# Designing a minibinder against GldH

A phenylalanine sits beside a proline in a loop of GldH, a bacterial gliding motility lipoprotein. Nearby lie a pair of aspartates and further loops bearing tryptophan, leucine and methionine. A 72-residue minibinder was modelled against this site. All structures and binding effects here were computed, and none was measured.

Target sequence: MLQSCSGAGTQSDFQELPEAGWPLKAPVRFSLSVKDSSSDQSLWIALRHDQDYPFSNIFLITTLGHPNGSVITDTLSYDLAAADGQWLGSGNGIITHQLPFKKGVRFDSAKPYELSIYQAVRSLGSAEGMAILPGVLSVGYVVEKETSKSN

Starting binder: DDELTIRFRGGEIEFRGTSSEELREYIRQMRPSRDARSLLRVIRRNSEFFRRYEAYIDEEDGEPVLVLRRLD

In silico complex, binder last:
């Protein structure tokens, strides 16, 4: 399990996935404790994969649990490569993406939020999806303080 | 007997063979590979979907091609 330190105004964390890939039934889970409850925050999904990730996109299912007990579930699709196969993320050998997820979030600083992320990539030979999604190295989140509107 | 030959021409994929539409569509949905050897590497890493296929490199007109042949 990786832990990352956040810089000023930015908070992030990552979990490494098994070498074989991201298992369908093994979501990554985070407890988000964001101290700044006075500012709108952007919550991003962070994804690192290698050059052999097989697809141009990724499908994810997330749950975000509010301390008050409410839960929001999202089904998400992100492009990872352009039509010519060039990766849209940054890096050499390891490709990093910061994927838009939630904007304008006012976090309750008293109690943590619970974030779960799992892959939902479809397998054409299976109704369940891919048992192991190869090429994904780590998954995480980034919380960034939103700036005021600018001209 | 489900067999697909994949040839790379100018960065584009050409399919030949008696393959199922499912296999062709799956390959088309994958990130475009530069060449047959690169695609083979990805397929071997994606062993769950492709476990029922034999995959190997063959040669046509001096160019490598990827062959997928269903095993069952």
């Amino acid at each position: 399990m990786l832990q990352s330190c956040s810089g000023a105004g930015t908070q992030s964390d990552f979990q490494e996935l098994p070498e074989a890939g991201w298992p369908l039934k093994a979501p990554v889970r985070f407890s988000l404790s964001v101290k700044d409850s006075s500012s709108d925050q952007s919550l991003w999904i962070a994804l690192r994969h290698d050059q052999d990730y097989p697809f141009s996109n990724i499908f994810l299912i997330t749950t975000l649990g509010h301390p008050n007990g409410s839960v929001i579930t999202d089904t998400l699709s992100y492009d990872l490569a352009a039509a010519d196969g060039q990766w849209l993320g940054s890096g050499n050998g390891i490709i990093t993406h910061q994927l838009p997820f939630k904007k304008g979030v006012r976090f309750d600083s008293a109690k943590p939020y619970e974030l779960s992320i799992y892959q939902a990539v479809r397998s054409l030979g299976s109704a369940e999806g891919m048992a192991i999604l190869p090429g994904v190295l780590s998954v995480g989140y980034v919380v960034e303080k939103e700036t005021s509107k600018s001209n | 007997d489900d067999e697909l030959t994949i040839r790379f021409r100018g960065g584009e994929i050409e399919f030949r063979g008696t393959s199922s539409e499912e296999l062709r569509e799956y390959i088309r949905q994958m990130r475009p590979s530069r060449d047959a050897r690169s695609l083979l590497r990805v397929i071997r890493r994606n062993s769950e979907f492709f476990r029922r296929y034999e995959a190997y490199i063959d040669e046509e007109d001096g160019e490598p091609v990827l062959v997928l042949r269903r095993l069952d």

Each candidate carried two swaps in the binder and was compared with the current lead, initially the starting design.

## Candidate 1

Glu25 to Ala changed a first-helix residue with no steady target contact. Arg45 to Gln, in the second helix, replaced a side chain salt-bridged to the target's Asp50 and Asp52. Computed binding went down, and no reliable pose emerged. Neutral glutamine cannot form salt bridges, which was the likelier cause.

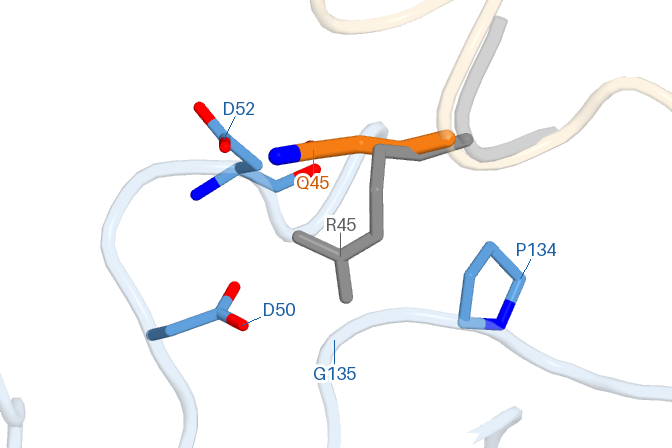
Arg45 to Gln, overlaid on the earlier pose near Asp50 and Asp52, with the old side chain gray, the new one orange and target residues blue. The close-ups each come from a single predicted structure, whose polar contacts are dashed; the description keeps to bonds found in a majority of the models.

## Candidate 2

Leu23 to Phe and Ser38 to Lys altered one residue in each helix, neither in steady contact with GldH. The pair was predicted to weaken binding, and the binder could not be placed with confidence. The contacts offered no explanation.

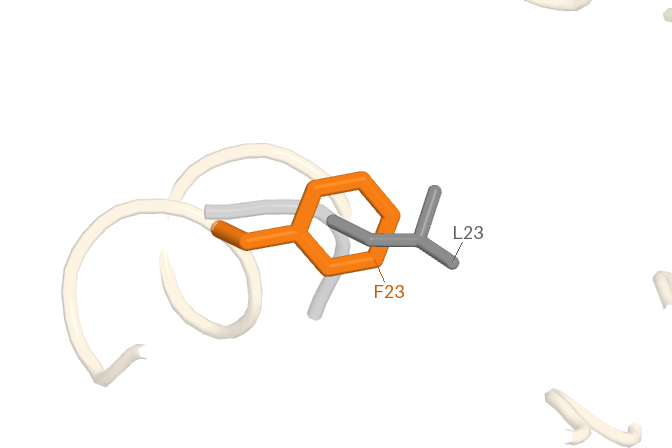
Leu23 to Phe, overlaid on the earlier pose, with no target residue close enough to draw.

## Candidate 3

Gln29 to Glu changed a first-helix residue that grazed the target's Phe55, Ser56 and Arg122. Arg31 to Val replaced a loop residue that hydrogen-bonded to the backbone of GldH's Gln51 and Gly85 and lay against Trp87. The swaps were expected to reduce affinity, and the pose became uncertain. Valine has neither arginine's reach nor its side-chain hydrogen-bond donors, a plausible reason.

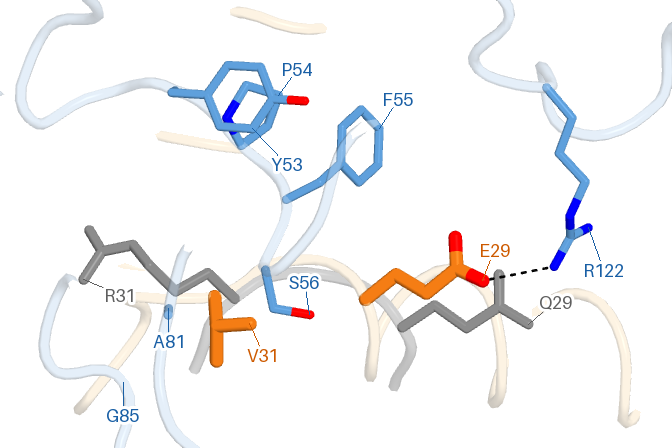
Arg31 to Val and Gln29 to Glu, near the target's Phe55, Gly85 and Arg122.

## Candidate 4

Gln29 to Arg revisited that lightly touching position, while Pro32 to Ala removed a loop ring resting on the target's Ala83 and Gly85. Computed binding fell, with no dependable pose. Losing proline may have loosened the loop, or the new arginine may have been repelled by GldH's Arg122.

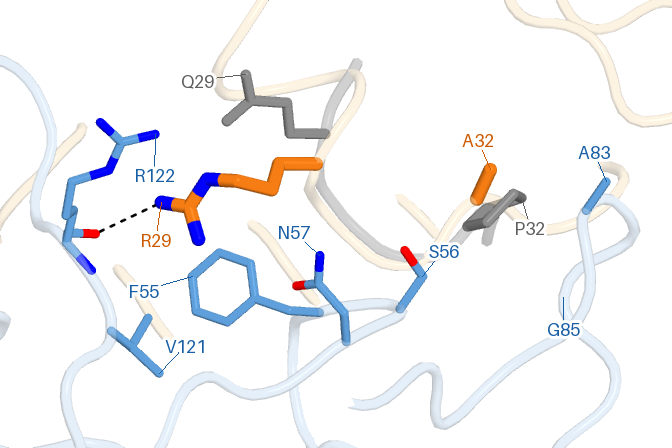
Pro32 to Ala and Gln29 to Arg, near the target's Ala83, Gly85 and Arg122.

## Candidate 5

Arg31 to Glu and Arg45 to His replaced the arginines that bonded to the target's backbone and its aspartates, respectively. Weaker binding was predicted, and the placement was unresolved. Glutamate cannot donate to backbone carbonyls, and histidine is short and mostly neutral, so either could have been responsible.

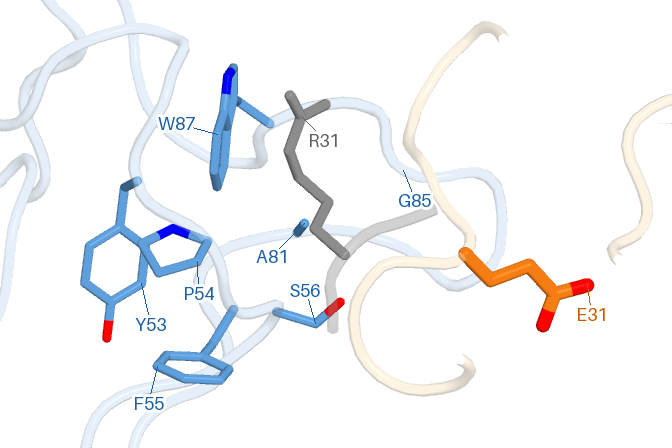
Arg31 to Glu, overlaid on the earlier pose near the target's Pro54, Gly85 and Trp87.

## Candidate 6

Glu25 to Leu changed a residue without steady contacts, and Met30 to Lys changed a loop residue lying on the target's Pro54 and Phe55. The candidate was expected to reduce affinity and gave no trustworthy pose. A charge probably suited that nonpolar patch poorly.

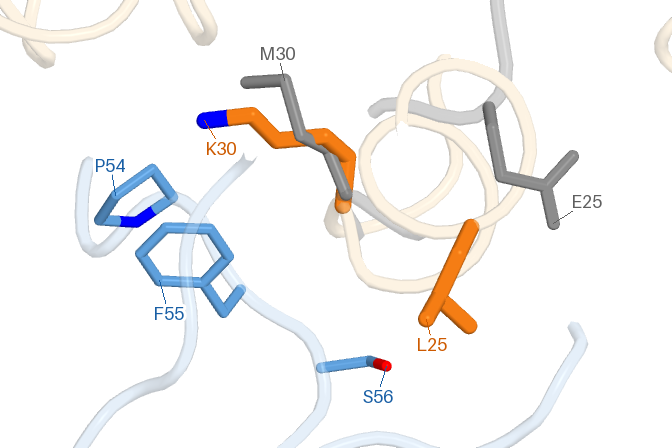
Met30 to Lys and Glu25 to Leu, with the target's Pro54, Phe55 and Ser56.

## Candidate 7

Glu22 to Leu replaced a first-helix residue that brushed the target's Leu124. Arg31 to Lys kept the positive charge facing GldH's Gln51 and Gly85. Computed binding dropped, and the pose was again uncertain. Lysine's single amine may have been a poor substitute for arginine's broad guanidinium group.

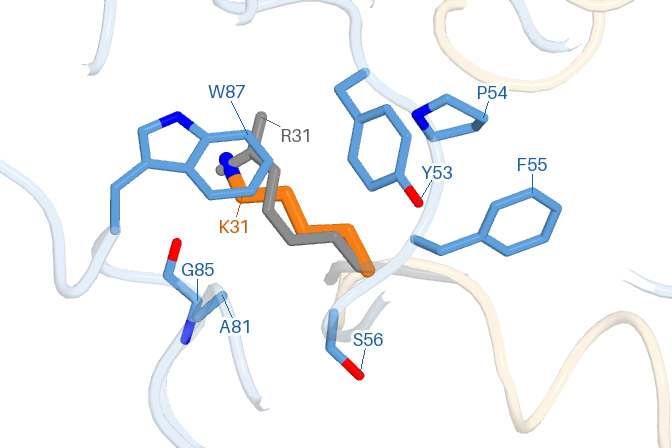
Arg31 to Lys, near the target's Pro54, Gly85 and Trp87.

## Candidate 8

Tyr26 to Phe removed a hydroxyl from a first-helix ring lying on the target's Phe55 and Leu124. Phe49 to Glu replaced a loop ring that also touched Leu124. Together they were predicted to strengthen binding, and this became the current lead.

Phe26 extended its contacts to GldH's Ser123 and Met130. Glu49 hydrogen-bonded to Ser123 and the Leu124 backbone and rested against Met130, while the binder's Leu23 met Leu124. A carboxylate likely suited the loop's hydrogen-bond donors, though neither swap was tested alone.

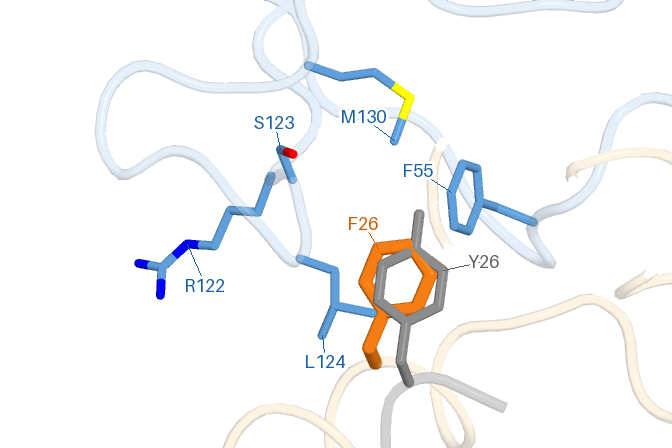
Tyr26 to Phe, among the target's Phe55, Ser123, Leu124 and Met130.

## Candidate 9

Asn46 to His changed a loop residue resting on the target's Pro54. Tyr53 to Phe, in the binder's third strand, changed one that skimmed GldH's Leu124. Computed binding held steady, and the current lead stayed. Both new side chains kept the old contacts, apparently adding nothing.

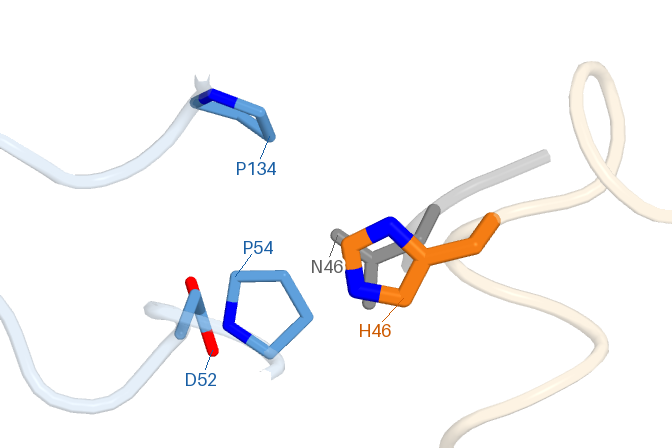
Asn46 to His, near the target's Asp52, Pro54 and Pro134.

## Candidate 10

Val42 to Ile enlarged a second-helix residue that only grazed the target's Pro54 in the current lead. Asn46 to Leu made another neighbour of that proline nonpolar. The pair was expected to enhance affinity greatly, and both swaps were carried forward.

Ile42 settled against GldH's Asp52 and Pro54, and Leu46 reached Pro54, Phe55, Met130 and Pro134. The binder's Arg31 gained contact with Phe55, and its Pro32 shifted from Ala83 to Asp84. Fuller burial of the nonpolar patch probably outweighed the loss of the binder's Glu49 bond to Ser123 and its Phe26 contact with Met130.

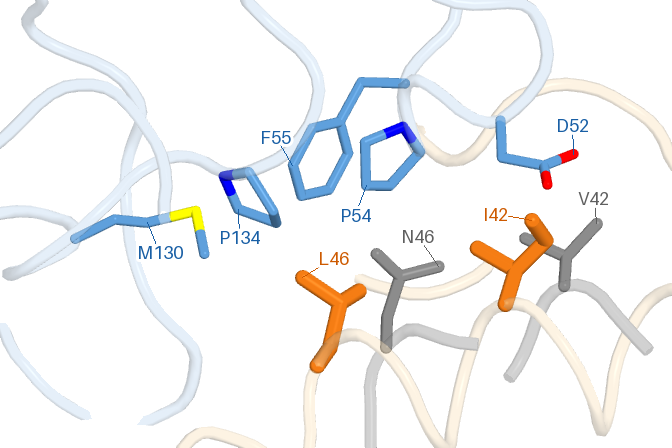
Asn46 to Leu and Val42 to Ile, with the target's Asp52, Pro54, Phe55, Met130 and Pro134.

## Candidate 11

Asp1 to Ser, at the N-terminus, and Glu12 to Arg, in the second strand, replaced acidic residues with no steady target contact. Computed binding went up, making this the current lead. Neither new residue engaged GldH, although the binder's Glu49 regained its bond to Ser123. A less negative binder might suit a site with several aspartates, but the direct contacts left the gain largely unexplained.

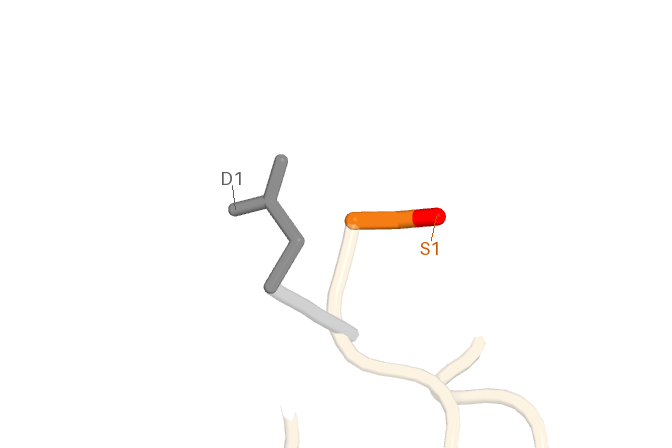
Asp1 to Ser, with the old binder overlaid on the new pose and no target residue close enough to draw.

## Candidate 12

Arg45 to His replaced the side chain that paired with the target's Asp50 and bonded to the Asp52 backbone. Leu46 to Phe enlarged the residue covering GldH's Pro54, Phe55, Met130 and Pro134. These swaps were predicted to weaken binding sharply.

Phe46 kept the same partners, but His45 only brushed Asp52, and the binder's Arg41 and Ile42 lost hold of that aspartate. The missing salt bridges were the likeliest cause, though crowding by phenylalanine remained possible.

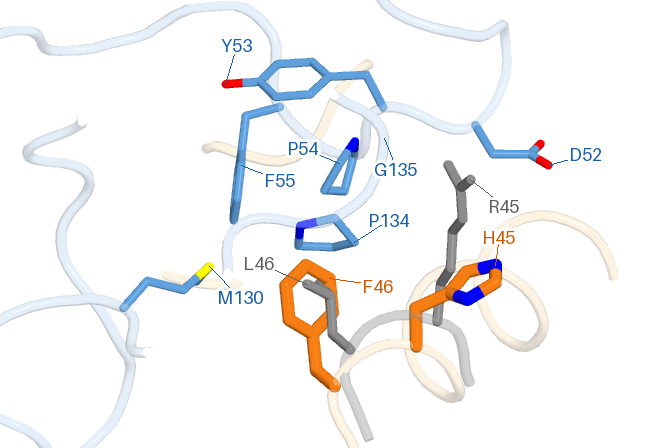
Leu46 to Phe and Arg45 to His, near the target's Asp52, Pro54, Phe55 and Met130.

## Candidate 13

Phe26 to Tyr restored the hydroxyl to a ring then touching the target's Phe55, Leu124 and Met130. Phe50 to Leu shrank a binder loop residue lying on Leu124. Predicted affinity was essentially unchanged, so neither swap was kept. Tyr26 lost Met130 and Leu50 only skimmed Leu124, while the binder's Gln29 gained a backbone hydrogen bond to Ser56. Small losses and gains may have cancelled.

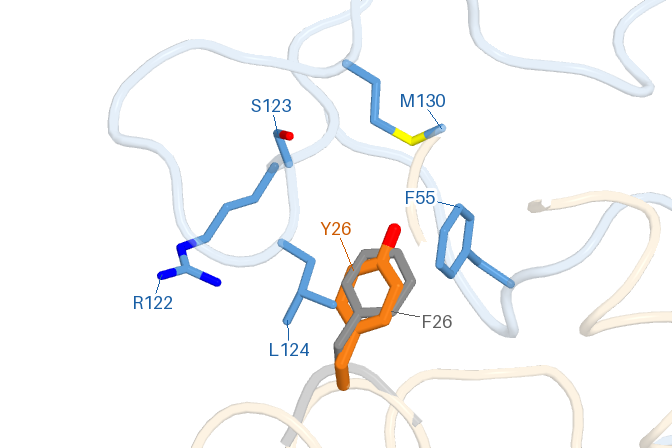
Phe26 to Tyr, near the target's Phe55, Leu124 and Met130.

## Candidate 14

Arg31 to Met removed the guanidinium bonded to the target's Gln51 and Gly85 backbone. Arg41 to Asn, in the second helix, replaced a salt-bridge partner of GldH's Asp52. Computed binding declined. Met31 made only glancing contacts, and Asn41 made no steady ones. Length without hydrogen-bond donors seemed insufficient at position 31, although the lost salt bridge could also have contributed.

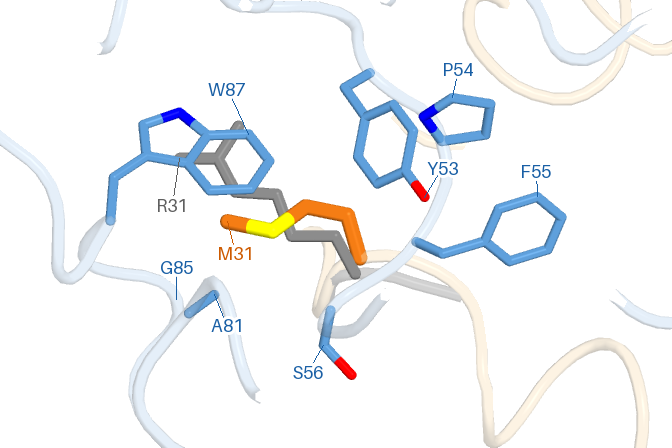
Arg31 to Met, near the target's Phe55, Ser56, Ala81 and Gly85.

## Candidate 15

Ile42 to Val trimmed the side chain resting on the target's Asp52 and Pro54, and Phe50 to Lys replaced the ring on GldH's Leu124. The combination was expected to reduce affinity. Val42 retained only Pro54, and Lys50 had no steady partner. Thinner nonpolar packing at either position could have explained the decline.

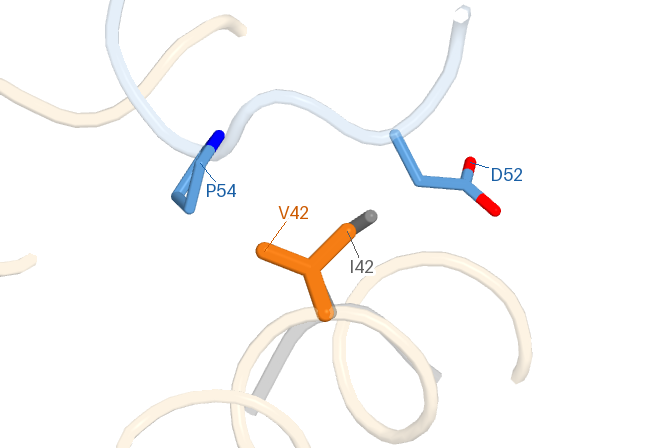
Ile42 to Val, beside the target's Asp52 and Pro54.

## Candidate 16

Glu25 to Asp shortened a residue with no steady contact. Arg31 to Lys again changed the side chain bridging the target's Gln51 and Gly85, this time in the current lead. Computed binding went down. Lys31 still lay against Phe55 and Trp87 and bonded to Gly85, but it missed Gln51. With Asp25 making no steady contact, the result suggested that arginine's ability to span both backbone sites mattered.

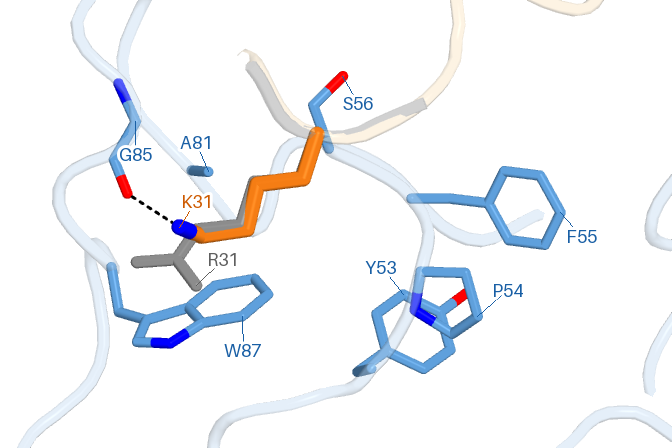
Arg31 to Lys, near the target's Phe55, Gly85 and Trp87.

## Candidate 17

Arg31 to Gln put a neutral amide at that bridging position. Glu49 to Tyr replaced the carboxylate bonded to the target's Ser123 and Leu124 backbone. A large loss of affinity was predicted.

Gln31 kept GldH's Gly85 and Trp87 but lost Gln51 and Phe55. Tyr49 touched Met130 and bonded to the Ala131 backbone, giving up Ser123 and Leu124. Disrupting two polar anchors at once probably accounted for the size of the drop.

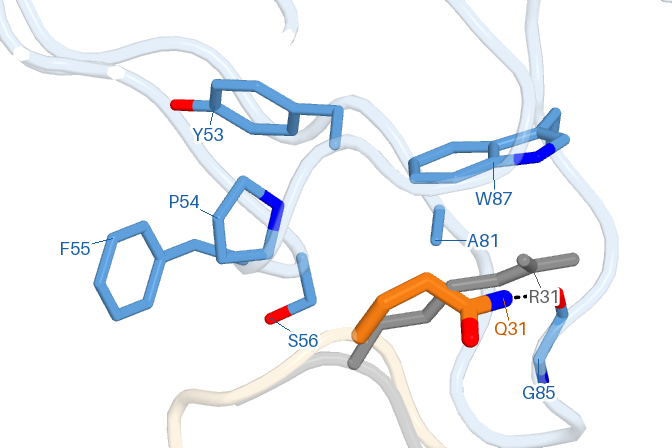
Arg31 to Gln, near the target's Phe55, Gly85 and Trp87.

## Candidate 18

Glu22 to Lys reversed the charge of a residue that by then lay on the target's Leu124 and bonded to the Gly125 backbone. Glu49 to Asp shortened the carboxylate facing GldH's Ser123 and Leu124. Computed binding stayed about the same, and the current lead stood. Lys22 rested on Leu124 and bonded to its backbone, while Asp49 lost Met130 but kept its hydrogen bonds. Either acid appeared able to serve this loop.

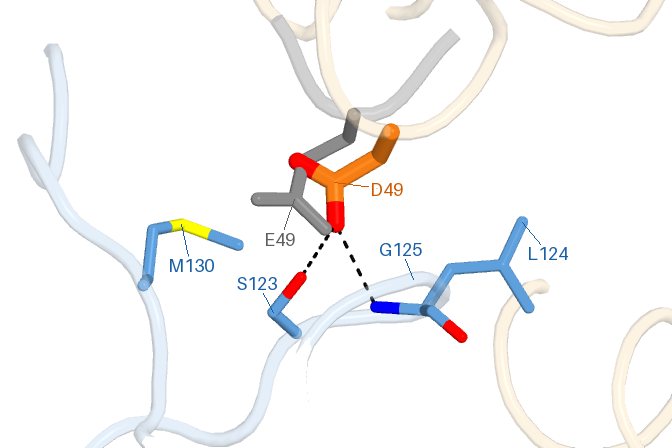
Glu49 to Asp, near the target's Ser123, Leu124 and Met130.

## What GldH wants from a binder

Candidate 11 was the best design overall, with a confidently modelled interface and far stronger predicted binding than the start. It carried Ser1, Arg12, Phe26, Ile42, Leu46 and Glu49.

Final binder: SDELTIRFRGGRIEFRGTSSEELREFIRQMRPSRDARSLLRIIRRLSEEFRRYEAYIDEEDGEPVLVLRRLD

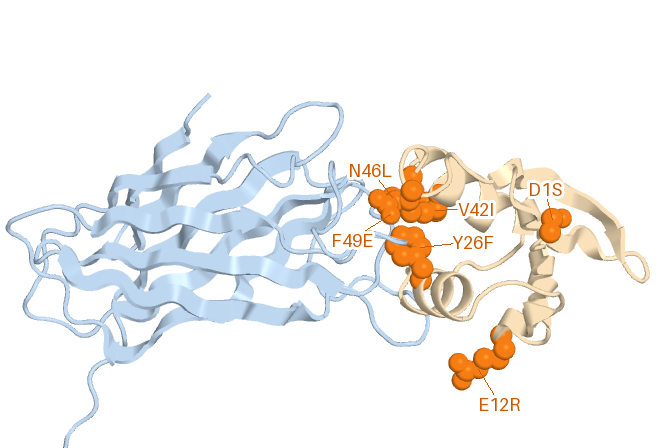
The final complex, with GldH pale blue, the binder pale orange and side chains changed from the start as orange spheres.

The predictions favored nonpolar cover over the target's Pro54, Phe55, Leu124 and Met130, supplied by the binder's Met30, Ile42 and Leu46, an aromatic ring at 26, and phenylalanine or leucine at 50. Around that patch they favored arginine at 31 for GldH's Gln51 and Gly85 backbone, with Pro32 beside it, and arginines at 41 and 45 for its Asp52 and Asp50. At binder position 49, either glutamate or aspartate suited the target's Ser123 and Leu124.

Because swaps came in pairs, these single-position preferences remained inferences. The predictions argued most consistently against replacing the binder's Arg31, even with lysine, or its Arg45. More tentatively, they argued against lysine at 30 or 50, a smaller side chain at 42, and an aromatic ring in place of the acid at 49.